Biochemist: Which surface does the binder cover? The target is an HPt domain-containing protein from Nonlabens, and the binder is a nanobody.

Target sequence: MKKMTYDLSQIKNISDNDPDFIKMMVDTFVKEMPVDLERLAAAVVEEDRVNVHRFAHKMKPSLELFGLKSHEHAHNLEIWGKEDIQKDINEDFMILHQELENTLIELKRDF

Starting nanobody: DVQLVESGGGLVQPGGSLRLSCAASESISSVDLLAWYRQGPGEQRELVAVITESGNTLYADSVKGRFTISRDNAKNMVYLLMSNLRPEDTAVYYCNRFLSEPWGQGTQVTVSS

Predicted structure:
Amino acid sequence: MKKMTYDLSQIKNISDNDPDFIKMMVDTFVKEMPVDLERLAAAVVEEDRVNVHRFAHKMKPSLELFGLKSHEHAHNLEIWGKEDIQKDINEDFMILHQELENTLIELKRDF
Amino acid sequence: DVQLVESGGGLVQPGGSLRLSCAASESISSVDLLAWYRQGPGEQRELVAVITESGNTLYADSVKGRFTISRDNAKNMVYLLMSNLRPEDTAVYYCNRFLSEPWGQGTQVTVSS
Repeated sequence: MKKMTYDLSQIKNISDNDPDFIKMMVDTFVKEMPVDLERLAAAVVEEDRVNVHRFAHKMKPSLELFGLKSHEHAHNLEIWGKEDIQKDINEDFMILHQELENTLIELKRDF
Repeated sequence: DVQLVESGGGLVQPGGSLRLSCAASESISSVDLLAWYRQGPGEQRELVAVITESGNTLYADSVKGRFTISRDNAKNMVYLLMSNLRPEDTAVYYCNRFLSEPWGQGTQVTVSS
């Protein structure tokens, strides 16, 4: 029985398990991450290194805080955008997108 | 609120081709990211292809080289040309603005001998 892409252990610790605080953080994540993901997607498709770096960097702390394994893929995108690395980043983006889409669905279901 | 309606699905043999269409209820010329997604039986919905307002595209590795997304802003249409279809392409296909809700009913593509 497969369940969740997220892990709220860090948020529970910060909030002392306050359900209203946890709900607020989830609501903020659900509201803001799709916007950031859309901006990142546009930058990836256009191969815009400056904006790939900017938006991957912006998103990474939230991905880590919610325990998403794909924060490593956000890091790879961030480094590609910052440095002149020659590689195909589409796979990193697609993995990040899939996990984040799944996380958004799960959070809306669970909260 | 832009409504998007998918069509063009059907039953096709492996190696075959289909062209999916997506009709928008309003102008899409100011919509940057339009996408096709798919959901196979018992699977999670996955991104298949994205097209920007400028016409640049990105594809999932599983369909790269076989699928082509396009948009016709004048006709308010998005298309997905699928070629060399495989059984694993069997899914309900959805057209939407990137990460938007609600989802339409989709159009079923079945690849089977």

Structural biologist: It covers a helical face, with target L37, A41, A42, V45, F93 and M94 offering nonpolar surface and E38, E46, E101 and K108 offering charge. Numbering is sequential along each chain, not by an antibody scheme. All structures and outcomes here are predictions, with no measured affinity behind them.

Biochemist: Take the replacement L58V in the nanobody's CDR2. The leucine packs against target V45, N90, F93 and M94.

Structural biologist: That is a large predicted loss against the starting design, our baseline. No reliable pose emerges; perhaps valine is too short for this patch.

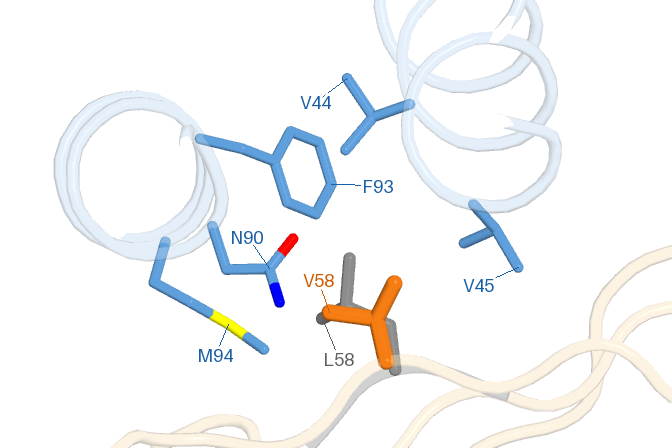
L58V near target V45, N90, F93 and M94, with the old side chain gray, the new one orange and target residues blue. Throughout, dashed lines are the polar contacts of just the one model drawn; only those that persist from model to model count as bonds in the text.

Biochemist: What about L58Y, against the same patch?

Structural biologist: Again the predicted loss is large and the binding mode uncertain. Tyrosine may be too bulky or too polar here.

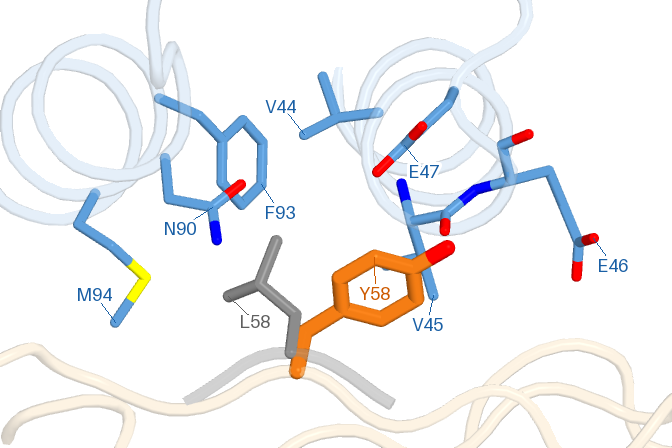
L58Y laid onto the earlier design's pose, near target V45, N90, F93 and M94.

Biochemist: In CDR1, L33 lies against target E38 and A42. How does L33A fare?

Structural biologist: It brings a large predicted gain and becomes the baseline. Alanine keeps A42, while binder D32 now packs and makes a backbone hydrogen bond with E38, despite their like charges. Trimming probably lets the loop approach the helix. Elsewhere, binder D61 leaves like-charged target E91, and binder K64 loses its salt bridge to target D88.

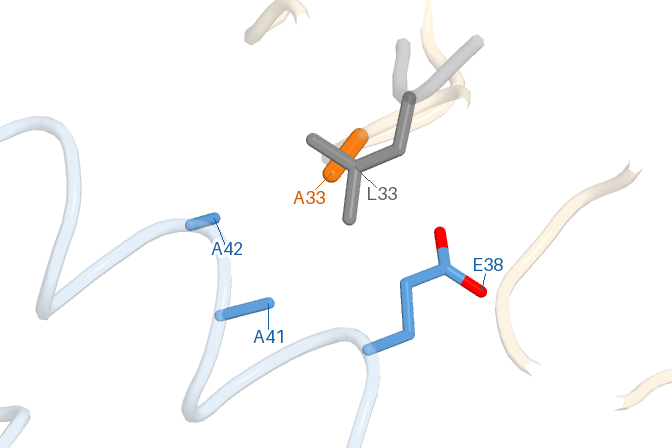
L33A beside target E38, A41 and A42.

Biochemist: Then D32P with S54R? The aspartate contacts target E38, and the CDR2 serine hydrogen-bonds to target E46.

Structural biologist: A predicted gain, so both are carried forward. P32 rests on E38 and R54 on E46, without the old hydrogen bonds. Removing an acid near one glutamate and adding a base near another could each help; their shares are unknown.

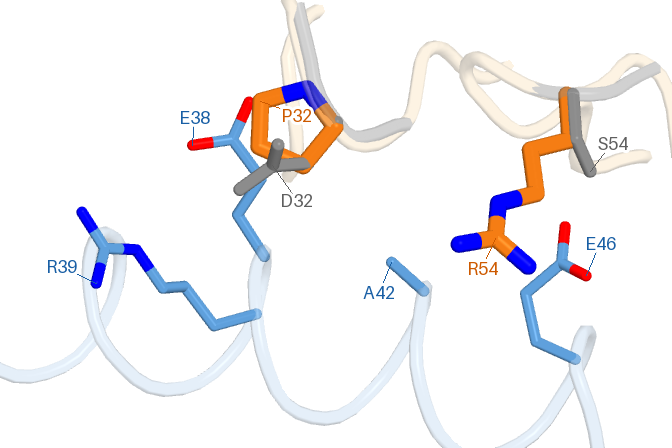
D32P and S54R with target E38, A42 and E46.

Biochemist: Consider T52D with L99Y. T52 touches target A42 and V45 and hydrogen-bonds to E46; L99, in CDR3, touches target L37, E101 and L104.

Structural biologist: Together they give a large predicted loss. D52 trades the hydrogen bond for a like charge near E46, Y99 loses L37, and binder A33 and N56 lose contacts too. Either replacement could be responsible.

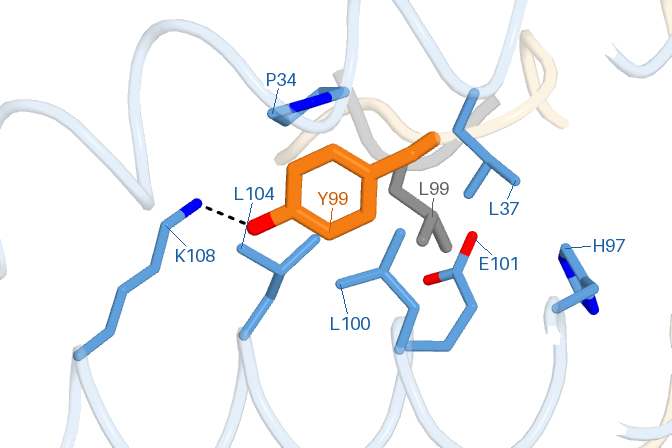
L99Y among target L37, E101 and L104.

Biochemist: And R54H with E101T? R54 rests on target E46, and the binder's E101 forms a salt bridge with target K108.

Structural biologist: The prediction is essentially unchanged, and the baseline stays. H54 still meets E46, while T101 hardly reaches K108. That bridge seems dispensable, unless the replacements offset each other.

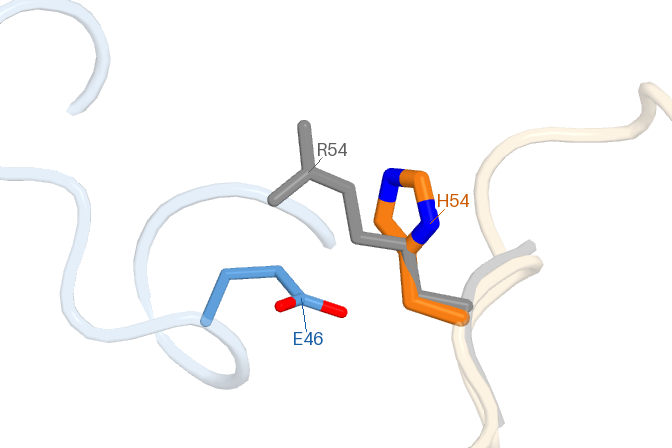
R54H beside target E46.

Biochemist: What happens with T52R and L58H? T52 contacts target A42, V45 and E46, and L58 currently contacts V45 and N90.

Structural biologist: This candidate shows a large predicted loss, with no dependable pose. Arginine may crowd the threonine's site, or histidine may suit the leucine's patch poorly.

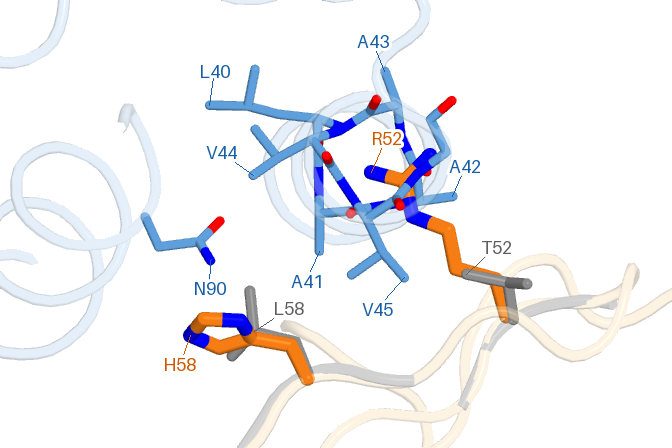
T52R and L58H laid onto the earlier design's pose, near target A42, V45, E46 and N90.

Biochemist: How does L58V do on this baseline, where leucine touches target V45 and N90?

Structural biologist: It comes out as a large predicted loss. Valine retains both partners, so the contacts don't explain it.

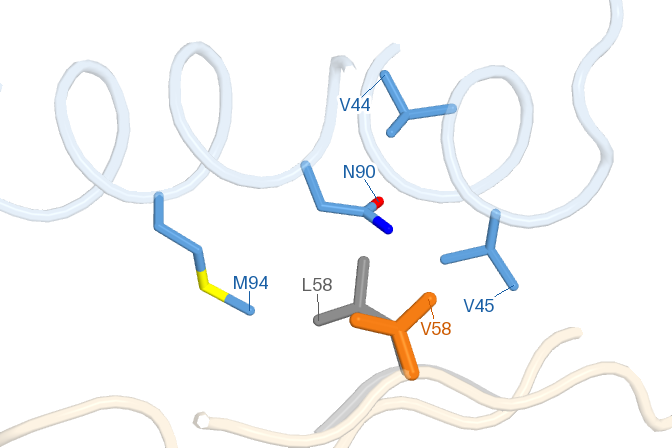
L58V with target V45, N90 and M94.

Biochemist: Suppose R54Y accompanies L99Y. The arginine touches target E46, and the leucine touches L37, E101 and L104.

Structural biologist: The predicted loss is large. Y54 stays on E46, while Y99 meets P34 and E101 but leaves L37 and L104. Both candidates with Y99 lose L37, which suggests the ring fits poorly, though neither isolates it.

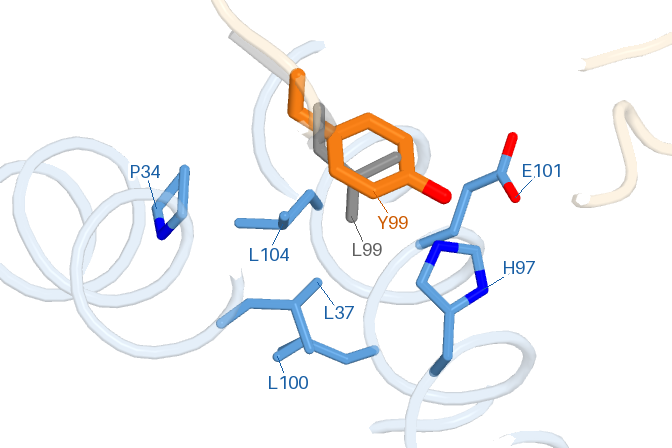
L99Y near target P34, L37, E101 and L104.

Biochemist: In CDR2, N56 packs on target E46 and hydrogen-bonds to it. What does N56K do?

Structural biologist: It makes no real predicted difference and isn't adopted. Lysine keeps the packing but forms neither a hydrogen bond nor a salt bridge, so an opposite charge nearby is apparently not enough.

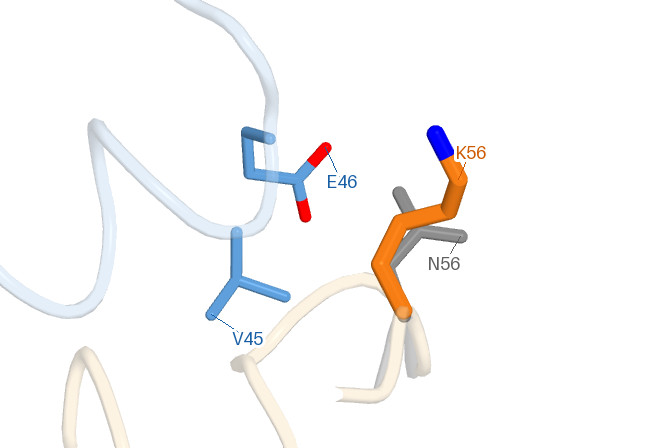
N56K beside target V45 and E46.

Biochemist: And N56K, at that same E46 contact, with R97H? R97 in CDR3 makes a salt bridge to target E38.

Structural biologist: The pair is level with the baseline, which stays. K56 lies against E46 and H97 only grazes E38, so this bridge probably contributes little.

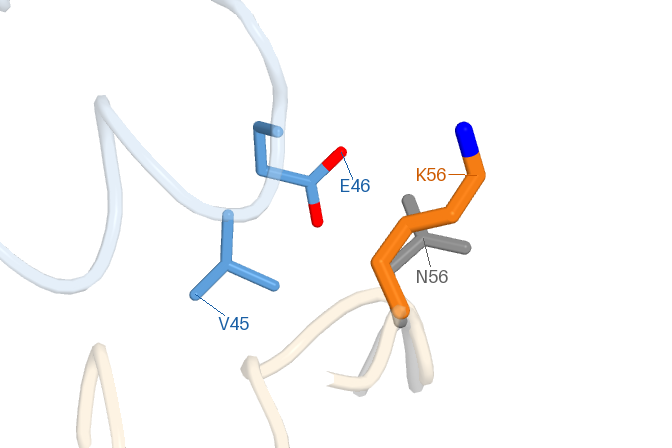
N56K near target V45 and E46.

Biochemist: Binder P32 rests on target E38. What about P32A?

Structural biologist: Neither a predicted gain nor a loss, so proline remains. Alanine packs there and restores the backbone hydrogen bond, and binder R54 bridges to target E46. The proline ring itself seems unnecessary.

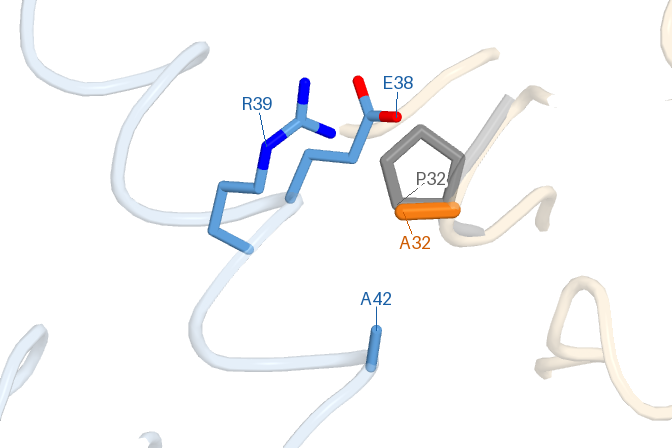
P32A near target E38, R39 and A42.

Biochemist: What if N56K joins F98L? N56 hydrogen-bonds to target E46, and F98 in CDR3 touches target L37, E38, A41 and H97.

Structural biologist: That yields a predicted gain, and both enter the baseline. K56 packs on E46, L98 keeps only E38 and A41, and binder L99 adds target L100. Since N56K alone was neutral, F98L is the likelier cause, perhaps by letting the loop settle better.

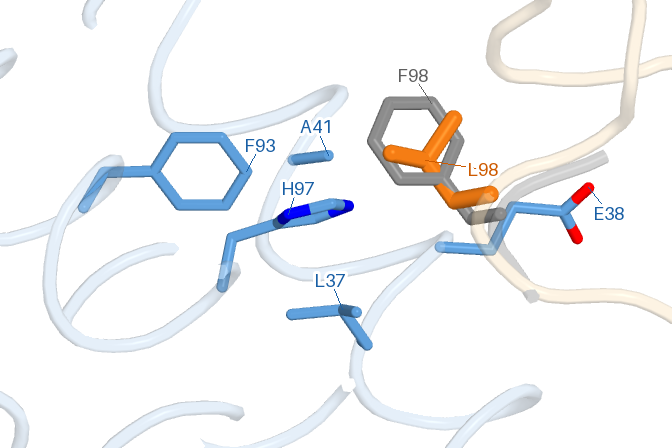
F98L among target L37, E38, A41, F93 and H97.

Biochemist: V50 in CDR2 touches target V45. How about V50I?

Structural biologist: The prediction holds steady, and we keep valine. Isoleucine also reaches target F93, without evident benefit.

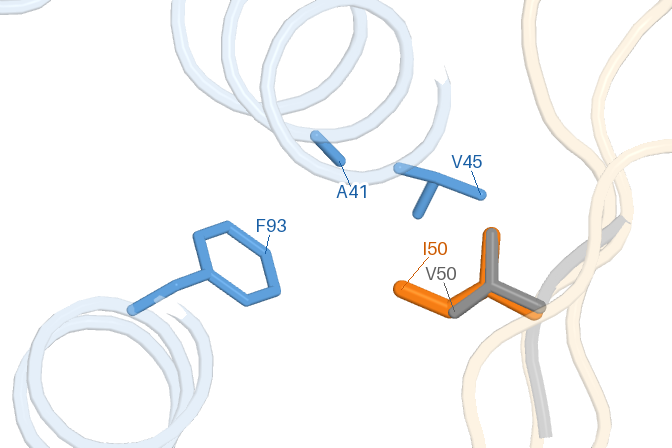
V50I near target A41, V45 and F93.

Biochemist: And V31R with P32N? V31 only brushes target E38, while P32 packs against it.

Structural biologist: A predicted loss follows. R31 finds no stable partner and N32 scarcely meets E38. The bridge from binder R97 to E38 also goes, as does the contact of T52 with A42, so the loops may have shifted.

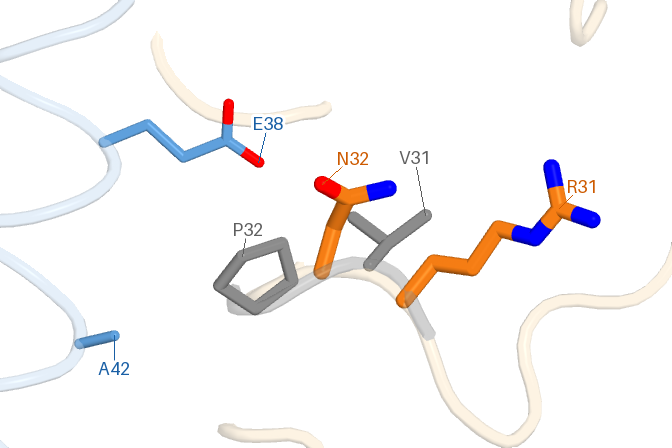
V31R and P32N near target E38 and A42.

Biochemist: Binder L99 now touches target L37, H97, L100, E101 and L104. What does L99D give?

Structural biologist: It gives a predicted loss. Aspartate hydrogen-bonds to H97, but leaves L100 and L104 and puts negative charge beside target E101. That is probably a poor trade in a leucine-rich site.

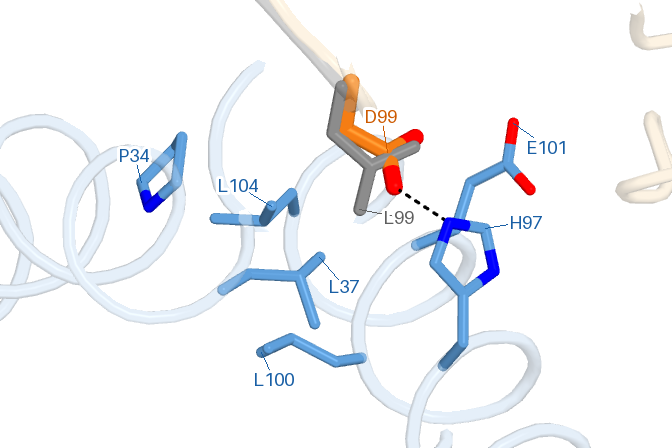
L99D among target L37, H97, L100, E101 and L104.

Biochemist: Take R54K with L98Y. R54 currently bridges to target E46, and L98 touches E38 and A41.

Structural biologist: Here we see a large predicted loss. K54 packs without the bridge. Y98 adds L37, F93 and a hydrogen bond to target H97, but binder Y37 loses its own bond to H97, L99 leaves L37 and A33 leaves A42. The ring may displace its neighbours, though the lysine could contribute.

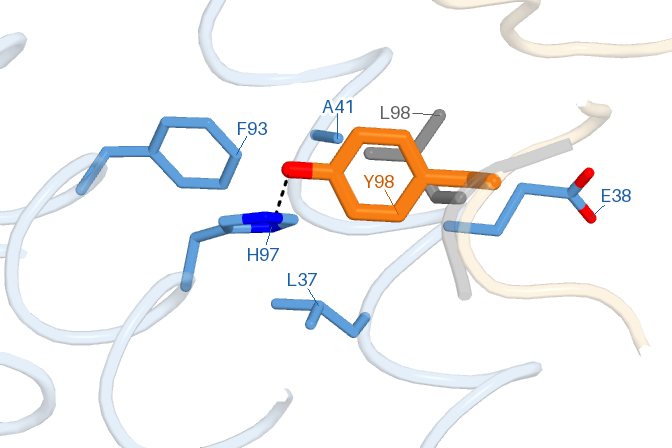
L98Y among target L37, E38, A41, F93 and H97.

Biochemist: What about K56N with T57W? K56 lies on target E46, and T57 hardly touches V45.

Structural biologist: No appreciable predicted change, so the baseline stands. N56 regains its hydrogen bond, while tryptophan remains marginal to the interface.

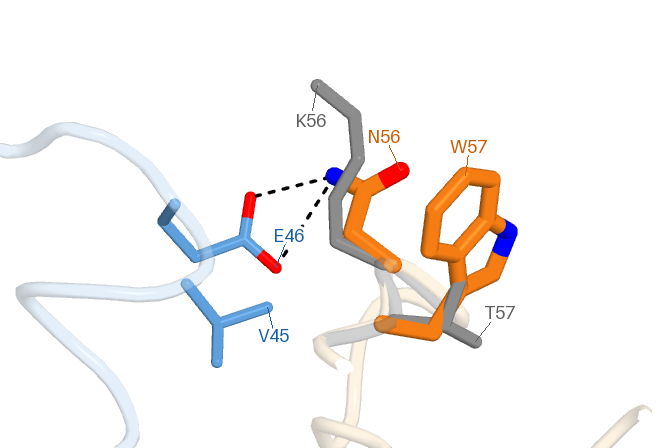
K56N and T57W near target V45 and E46.

Biochemist: Which design is best overall?

Structural biologist: The one carrying D32P, L33A, S54R, N56K and F98L, a large predicted gain over the start, with a confidently modelled interface.

Final nanobody: DVQLVESGGGLVQPGGSLRLSCAASESISSVPALAWYRQGPGEQRELVAVITERGKTLYADSVKGRFTISRDNAKNMVYLLMSNLRPEDTAVYYCNRLLSEPWGQGTQVTVSS

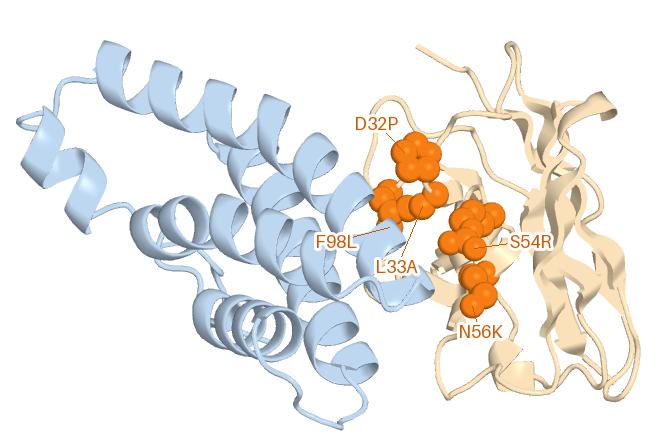
The final complex, with the target pale blue, the binder pale orange and side chains that differ from the start as orange spheres.

Biochemist: So what does this target want from a binder?

Structural biologist: The predictions favor modest nonpolar side chains against its helices: alanine at binder 33 on target A42, leucine at 58 on V45 and N90, probably leucine at 98 on A41, and leucine at 99 among L37, L100 and L104. Proline or alanine at 32 suits target E38. T52 hydrogen-bonds to target E46, though it was never replaced alone, while 54 and 56 allow some variety.

The binder's framework also contributes, with Y37 on target H97, Q44 on N102, R45 on Q98 and E101, and L47 on M94 and H97, but none of these was varied.

The predictions argue against valine or tyrosine at 58 and an acid at 99. Less certainly, since they came in pairs, they disfavor charge at 52 and tyrosine at 98 or 99. Fit appears to matter more here than extra contacts or salt bridges.